The target was an acetyltransferase of the GNAT family.

Target sequence: MYVRDAKNREEVWLLDHIEEMGLDASAFRSRDYVIAIDEADNEKAGFGRIRIHRTDDAEICELTSIGVLDRWRGQGVGAHVIERLVEYAGDQGFDEVYSLTDEADYLQQFGFERIEVAQLPEKLRERLTTKQENIQPDAVPVRLAVDRFELPQRFRDAFKEAAAGAAEEAEPEEGPEDFGIDPDEATYKYDTGR

Starting minibinder sequence: QENDYSGMPEEDMLRLLQYQLEALRRLQRIQNSPEGFSEDNREELREAIEEVREFSEYLANYPNLSDEARALAAEVMAAIASIEARGI

Folding the sequences together gives this model.
């Protein structure tokens, strides 16, 4: 399995799964997405979005809209989607990435830290307020220093097993939280009206 | 290659146009709301609208486009024009 940039012709696939999972499709651009691919069956296993917000003073990098298909849960897909997005942020010259999430404990496994709302750039403070009012009252801000990103070995081991086709036999003991997305809550729930 | 829509079946063209039209109708609702568009989101909204326009322009040159797809693409372009006339 590997993670790559989404292609324009995959917009329908992305939009269908974003809608099904209750994730945010506002200001949709396929160019913001990566897709996890199973090479053995040529199947799409998951996705995630990076948004770069440009203001007069700064560019701000946000990770959002991360989804893993049910068949692929328990196999480190979500963690590797996050890794690819963090790599992209680093390649674009960002030192930090943000997320507005109700899964802060999960993201802390990768080096994210909870921060105070006052530490958010103003643009993300506005987005957090909108998200809390309309979608996810429990959303909190987290931040990652890109050079402090860590991918725990258990996620790498699960992802290797998925690539070898053995992951289905090992899946029962690993919960959805290992993927960075709670299927019932759809981490980073959609930015409604967006 | 970056905007490669080649090989897309007509069923997917219709679904994409429907998603785009729904997104534009949501933008129209926000635009008509007391708060309107956030100043900080305007540049990103312009970029997103340009991607939607690119697909309609691709379809304008597509050979043998069905009447249904042509009508939806026209609705998409009309919605874009309405949003831009009121200001993003």
């Amino acid at each position: 399995m590997y993670v790559r940039d989404a292609k324009n012709r995959e917009e329908v696939w992305l939009l269908d799964h974003i809608e099904e999972m209750g994730l945010d499709a506002s200001a949709f651009r396929s160019r913001d997405y990566v897709i996890a691919i199973d090479e053995a069956d040529n199947e799409k296993a998951g996705f995630g979005r990076i948004r770069i917000h440009r203001t007069d003073d700064a560019e701000i990098c946000e990770l959002t809209s991360i989804g893993v298909l049910d068949r692929w849960r328990g196999q480190g897909v979500g963690a590797h989607v996050i890794e690819r997005l963090v790599e992209y942020a680093g390649d674009q010259g960002f030192d930090e990435v943000y997320s507005l999430t109700d899964e802060a404990d999960y993201l802390q496994q990768f080096g994210f830290e909870r921060i105070e709302v006052a530490q958010l750039p103003e643009k993300l403070r506005e987005r957090l307020t909108t998200k809390q009012e309309n979608i996810q009252p429990d959303a909190v801000p987290v931040r990652l220093a890109v050079d402090r990103f860590e991918l725990p070995q258990r996620f790498r081991d699960a992802f290797k097993e998925a690539a070898a086709g053995a992951a289905e036999e090992a899946e029962p003991e690993e919960g959805p939280e290992d993927f960075g997305i709670d299927p019932d809550e759809a981490t980073y729930k959609y930015d409604t009206g967006r | 290659q970056e905007n490669d829509y080649s090989g897309m079946p007509e069923e997917d063209m219709l679904r994409l146009l429907q998603y785009q039209l729904e997104a534009l109708r949501r933008l129209q609702r926000i635009q008509n709301s007391p708060e309107g568009f956030s100043e900080d989101n305007r540049e990103e909204l312009r970029e997103a609208i340009e991607e939607v326009r690119e697909f309609s322009e691709y379809l304008a040159n597509y050979p043998n486009l069905s009447d249904e797809a042509r009508a939806l693409a026209a609705e998409v372009m009309a919605a874009i024009a309405s949003i831009e006339a009121r200001g993003i």

All structures and binding outcomes here were predicted by computation, and none was measured in an assay.

Introduced into the starting design, Y58F produced no net change in predicted binding. The swap removed a hydroxyl from the binder's second helix, where neither tyrosine nor phenylalanine kept any lasting contact with the target. The starting design remained the current lead.

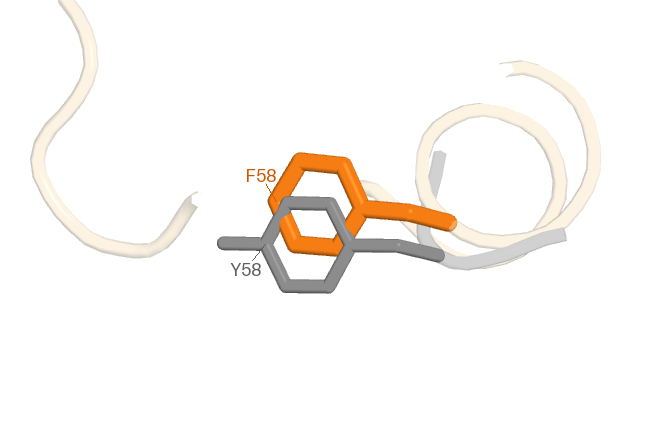
Y58F is shown with the old side chain in gray and the new in orange; target residues, blue in close-ups, are too distant to appear here. The close-ups each come from a single predicted structure, whose polar contacts are dashed; a bond that most other predictions lack is treated as absent in the text.

Carrying E2L, the binder was about level with the current lead in predicted binding. In its N-terminal loop, Glu2 had made a backbone hydrogen bond to the target's Asn8, which leucine only grazed. That bond seemed dispensable, and the swap was not kept.

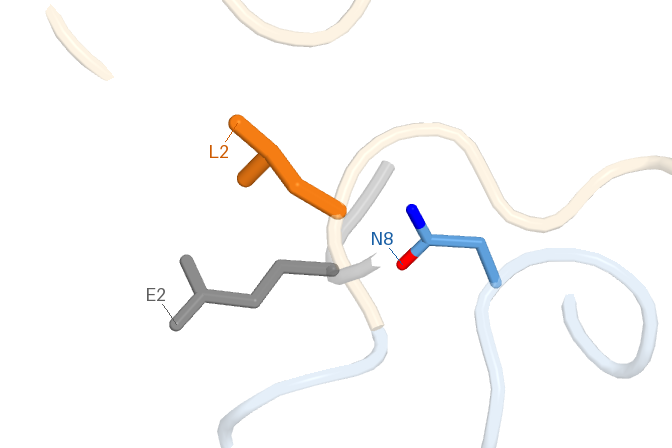
E2L is shown beside target Asn8.

The verdict on M8D was greatly reduced predicted binding. The binder's loop residue Met8 had only brushed the target's Arg9, yet with aspartate there, the binder could not be placed reliably. So light a contact did not explain so large a loss, and methionine stayed.

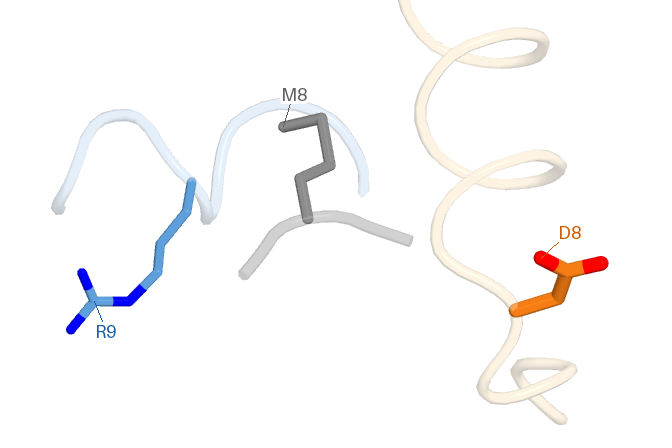
M8D is laid onto the earlier design's pose, with target Arg9.

Introduced together into the current lead, D40E and E51R produced a predicted loss in binding. Both sat on the binder's second helix. Asp40 had rested against the target's Lys123, while Glu51 had leaned on target Arg29 and formed a salt bridge with Arg31, despite the target's like-charged Glu11 nearby. The mutant had no dependable bound arrangement and was dropped, without showing which swap was responsible.

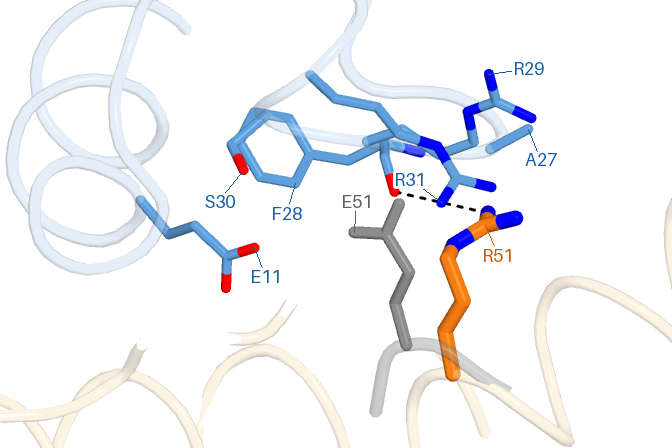
E51R is shown among target residues including Glu11, Arg29 and Arg31.

Carrying Y19R, the binder was impaired in predicted binding. Tyr19, on its first helix, had lain against the target's Leu15 and Asp16 and hydrogen-bonded to Asp16 and Glu19. Arginine might seem suited to those acids, but it left the binder's placement uncertain. The patch probably preferred a flat ring tipped with a hydroxyl, and tyrosine was retained.

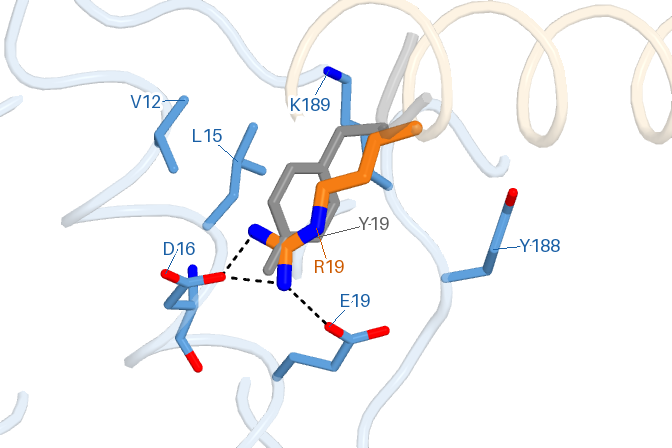
Y19R is shown with target residues including Leu15, Asp16 and Glu19.

The verdict on D40E alone was improved predicted binding, and this mutant became the current lead. The binder's Glu40 still lay against target Lys123 and near the like-charged Glu126, but the backbone hydrogen bond to Lys123 disappeared. The binder shifted, and its Ala48 left target Ala27. The longer side chain may have allowed a better seating. This result also pointed to E51R as the liability in the earlier pair.

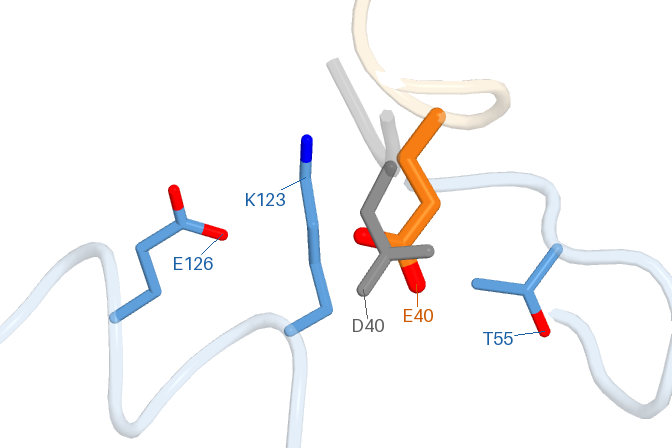
D40E is shown with target Thr55, Lys123 and Glu126.

Introduced into the current lead, E22K produced a loss in computed binding. On the binder's first helix, Glu22 had had no persistent partner, and lysine merely skimmed the target's Glu19. The binder moved, and its Glu44 came away from target Ala27, which may have accounted for the loss. The swap was set aside.

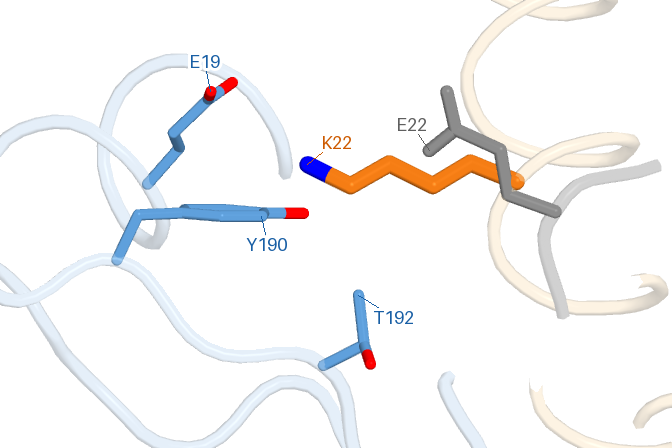
E22K is shown with target Glu19, Tyr190 and Thr192.

Carrying E47V, the binder was greatly improved in predicted binding. Glu47, on its second helix, had lain along the target's Arg29 and formed salt bridges with Arg29 and Arg54. Valine gave these up and settled against target Ala27. Exposed salt bridges often contribute little because water competes for the charges, so a compact nonpolar contact was plausibly worth more. This mutant became the current lead.

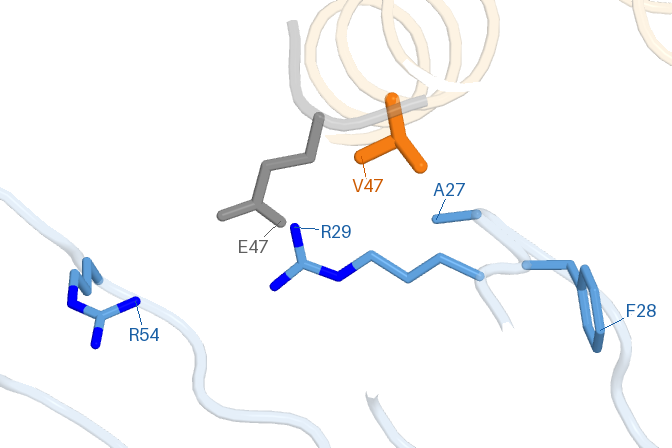
E47V is shown with target Ala27, Phe28, Arg29 and Arg54.

The verdict on D12T with R15K was sharply reduced predicted binding. The binder's Asp12 and Arg15, on the first helix, had both pressed against target Val12, and Arg15 had also formed a salt bridge with target Asp16. No reliable complex emerged, and the pair was discarded. Lysine preserved the charge but lacked arginine's broad hydrogen-bonding tip, although the threonine could equally have been at fault.

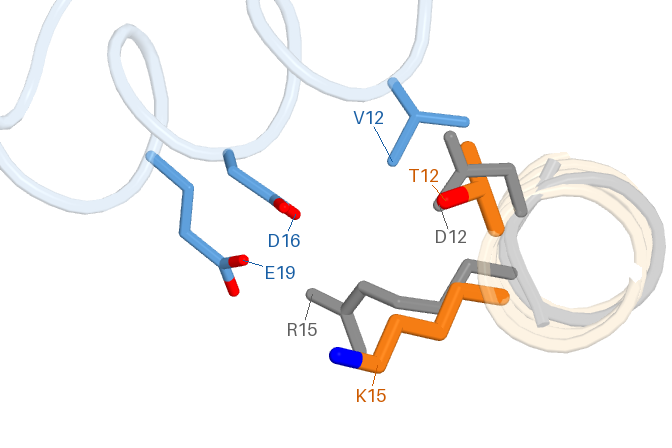
R15K and D12T are laid onto the earlier design's pose, with target Val12, Asp16 and Glu19.

Introduced into the current lead, R15E and E51Q produced a large predicted loss in binding, with no trustworthy placement. The first swap put an acid where the binder had paired with target Asp16, and the second removed the charge that had paired with target Arg31. Neither was tested alone or kept, but two heavy losses now involved the binder's Arg15.

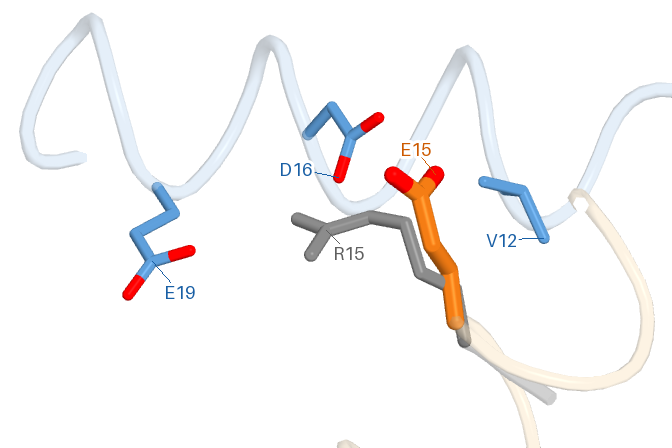
R15E is laid onto the earlier design's pose, with target Val12, Asp16 and Glu19.

Carrying E22K, this time on top of Val47, the binder was essentially unchanged in predicted binding. Where its glutamate had been unengaged, Lys22 formed a salt bridge with target Glu19, and binder Glu50 gained another with target Arg31. The swap's effect evidently depended on its background, but the added bridges brought no advantage and it was left out.

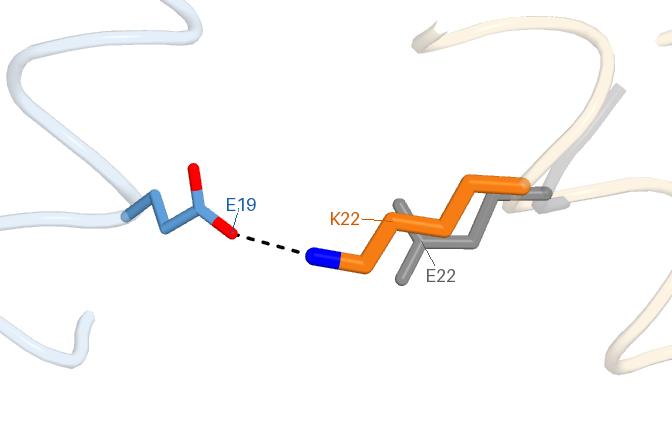
E22K is shown beside target Glu19.

The verdict on Q1K was unchanged predicted binding. At the binder's N-terminus, Gln1 had rested on the target's Arg31, whereas lysine found no regular partner. Chain ends are often mobile, which may be why that contact counted for little. The current lead stood.

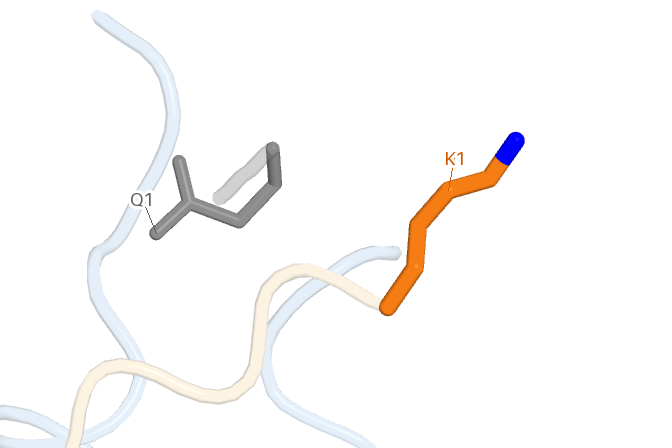
Q1K is shown with the old binder laid onto the new pose and no target residue in range.

Introduced into the current lead, L14P and M77Q produced a gain in predicted binding, and both were carried forward. Neither position, on the binder's first and third helices respectively, held a contact with the target before or after. Elsewhere, binder Asp4 gained a backbone hydrogen bond to target Asn8, binder Tyr5 hydrogen-bonded to target Glu11, and binder Leu16 came against that same glutamate. Proline constrains the backbone and might have adjusted the start of the first helix, but the credit could not be assigned to either swap.

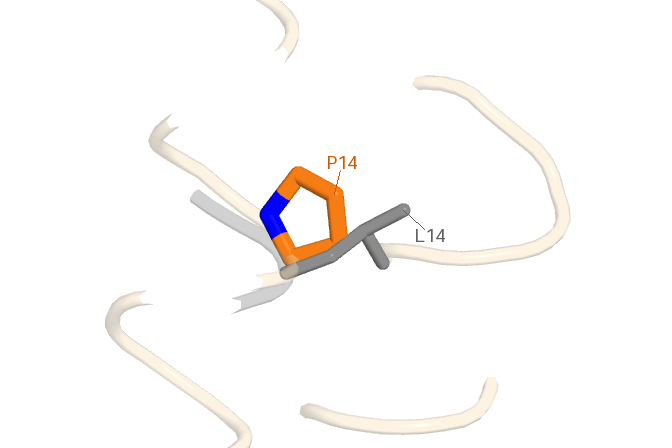
L14P is shown with no target residue near enough to draw.

Carrying S6D, the binder matched the current lead in modelled binding. Serine and aspartate at this loop position both just grazed the target's Arg9, so the new charge made no salt bridge. Hydrogen bonds from binder Asp4 to target Asn8, Tyr5 to target Glu11, and Tyr19 to the backbone of target Asp16 vanished without evident cost. Serine stayed.

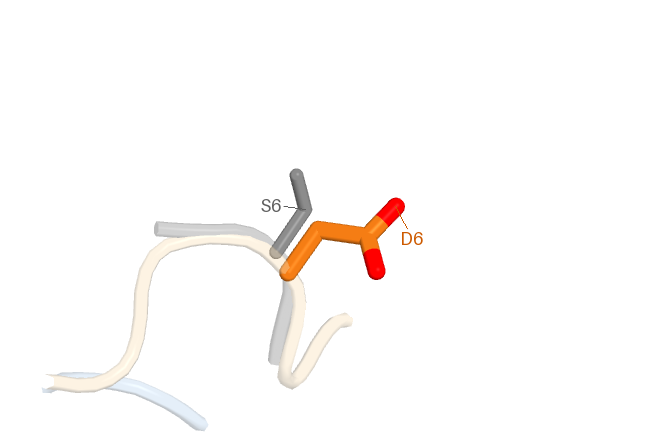
S6D is shown without any target residue in range.

The verdict on N3R was no real change in predicted binding. By now the binder's loop residue Asn3 made only glancing contact with target Asn8. Arginine brought a like charge near target Arg31, and binder Tyr5 lost its hydrogen bond to target Glu11. The loop seemed to tolerate both effects, but the swap was not adopted.

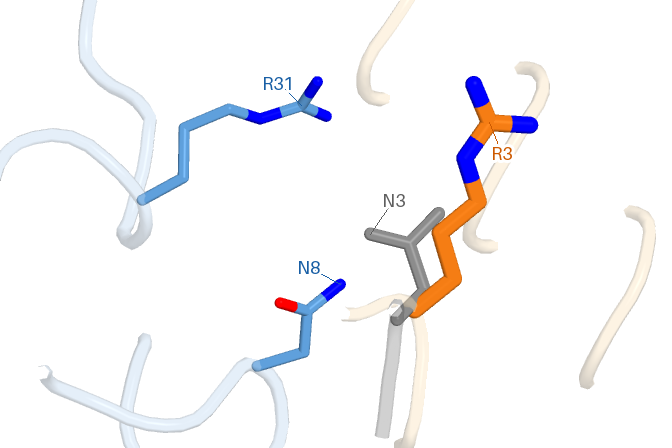
N3R is shown with target Asn8 and Arg31.

Introduced into the current lead, E51V produced no net change in computed binding. The binder's Glu51 no longer bridged to target Arg31, and valine preserved its contact with target Arg29 while removing a negative charge near target Glu11. Binder Asp4 traded its backbone bond to target Asn8 for a salt bridge with Lys7, Glu50 paired with target Arg31, and Glu44 left target Ser26. These changes may have cancelled out, and glutamate was retained.

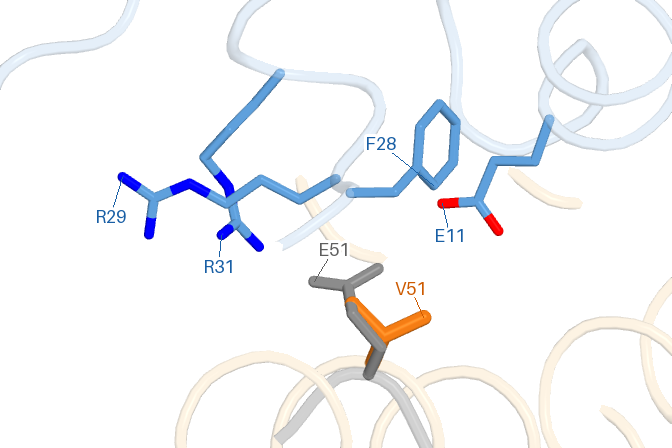
E51V is shown with target Glu11, Phe28, Arg29 and Arg31.

Carrying E51K, the binder was unchanged in predicted binding, so the current lead held. Lysine turned the repulsion with target Glu11 into a salt bridge and still lay against target Arg29, but it approached the target's positive Arg31. Binder Glu50 paired with that arginine, while Asp4 lost its backbone bond to target Asn8. With neighbours of both signs, either charge at position 51 appeared to be a compromise, and positive charge alone could not explain the earlier loss with arginine.

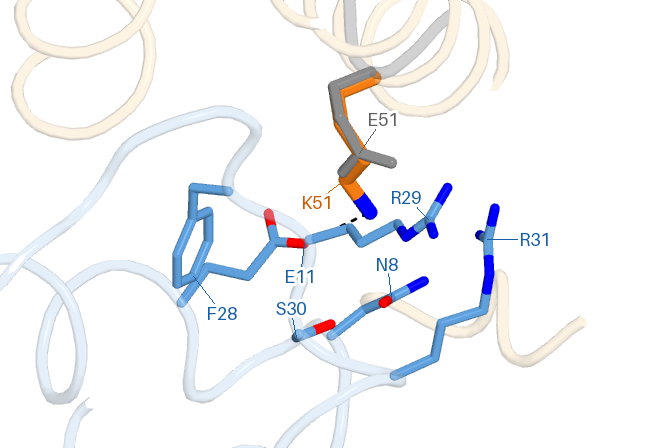
E51K is shown among target residues including Glu11, Arg29 and Arg31.

The best design overall carried L14P, D40E, E47V and M77Q. It had a confidently modelled interface and was predicted to bind far better than the starting design.

Final sequence: QENDYSGMPEEDMPRLLQYQLEALRRLQRIQNSPEGFSEENREELRVAIEEVREFSEYLANYPNLSDEARALAAEVQAAIASIEARGI

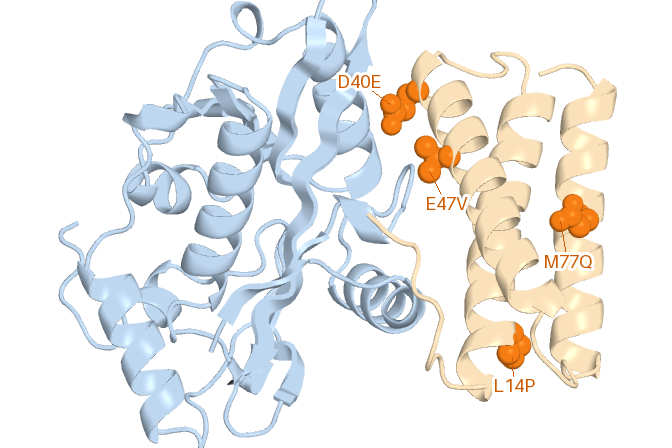
The whole final complex is shown with the target in pale blue, the binder in pale orange and the side chains that differ from the start as orange spheres.

On the binder's first helix, the predictions favored a tyrosine at 19, covering the target's Leu15 and hydrogen-bonding to its Asp16 and Glu19. They also favored keeping Asp12 and Arg15 against target Val12, with the arginine paired to target Asp16, although that evidence came only from double swaps. On the second helix, they favored a small nonpolar side chain at 47, against target Ala27 and Arg29, and glutamate over aspartate at 40, which in the final complex formed salt bridges with target Arg51, Lys123 and Arg127. Binder Asp4, Tyr5, Leu16, Glu44 and Glu54 completed the interface but were never varied, while Pro14 and Gln77 were favored as a pair from outside it.

The predictions argued against aspartate in place of the binder's Met8, arginine at 19 and probably at 51, and disturbing the residues at 12 and 15. The swaps tried at binder positions 1, 2, 3, 6 and 58 made little difference. Nor did this target reward simply adding opposite charges: new salt bridges from binder positions 22 and 51 brought no predicted gain, whereas the largest came from giving up salt bridges for a valine.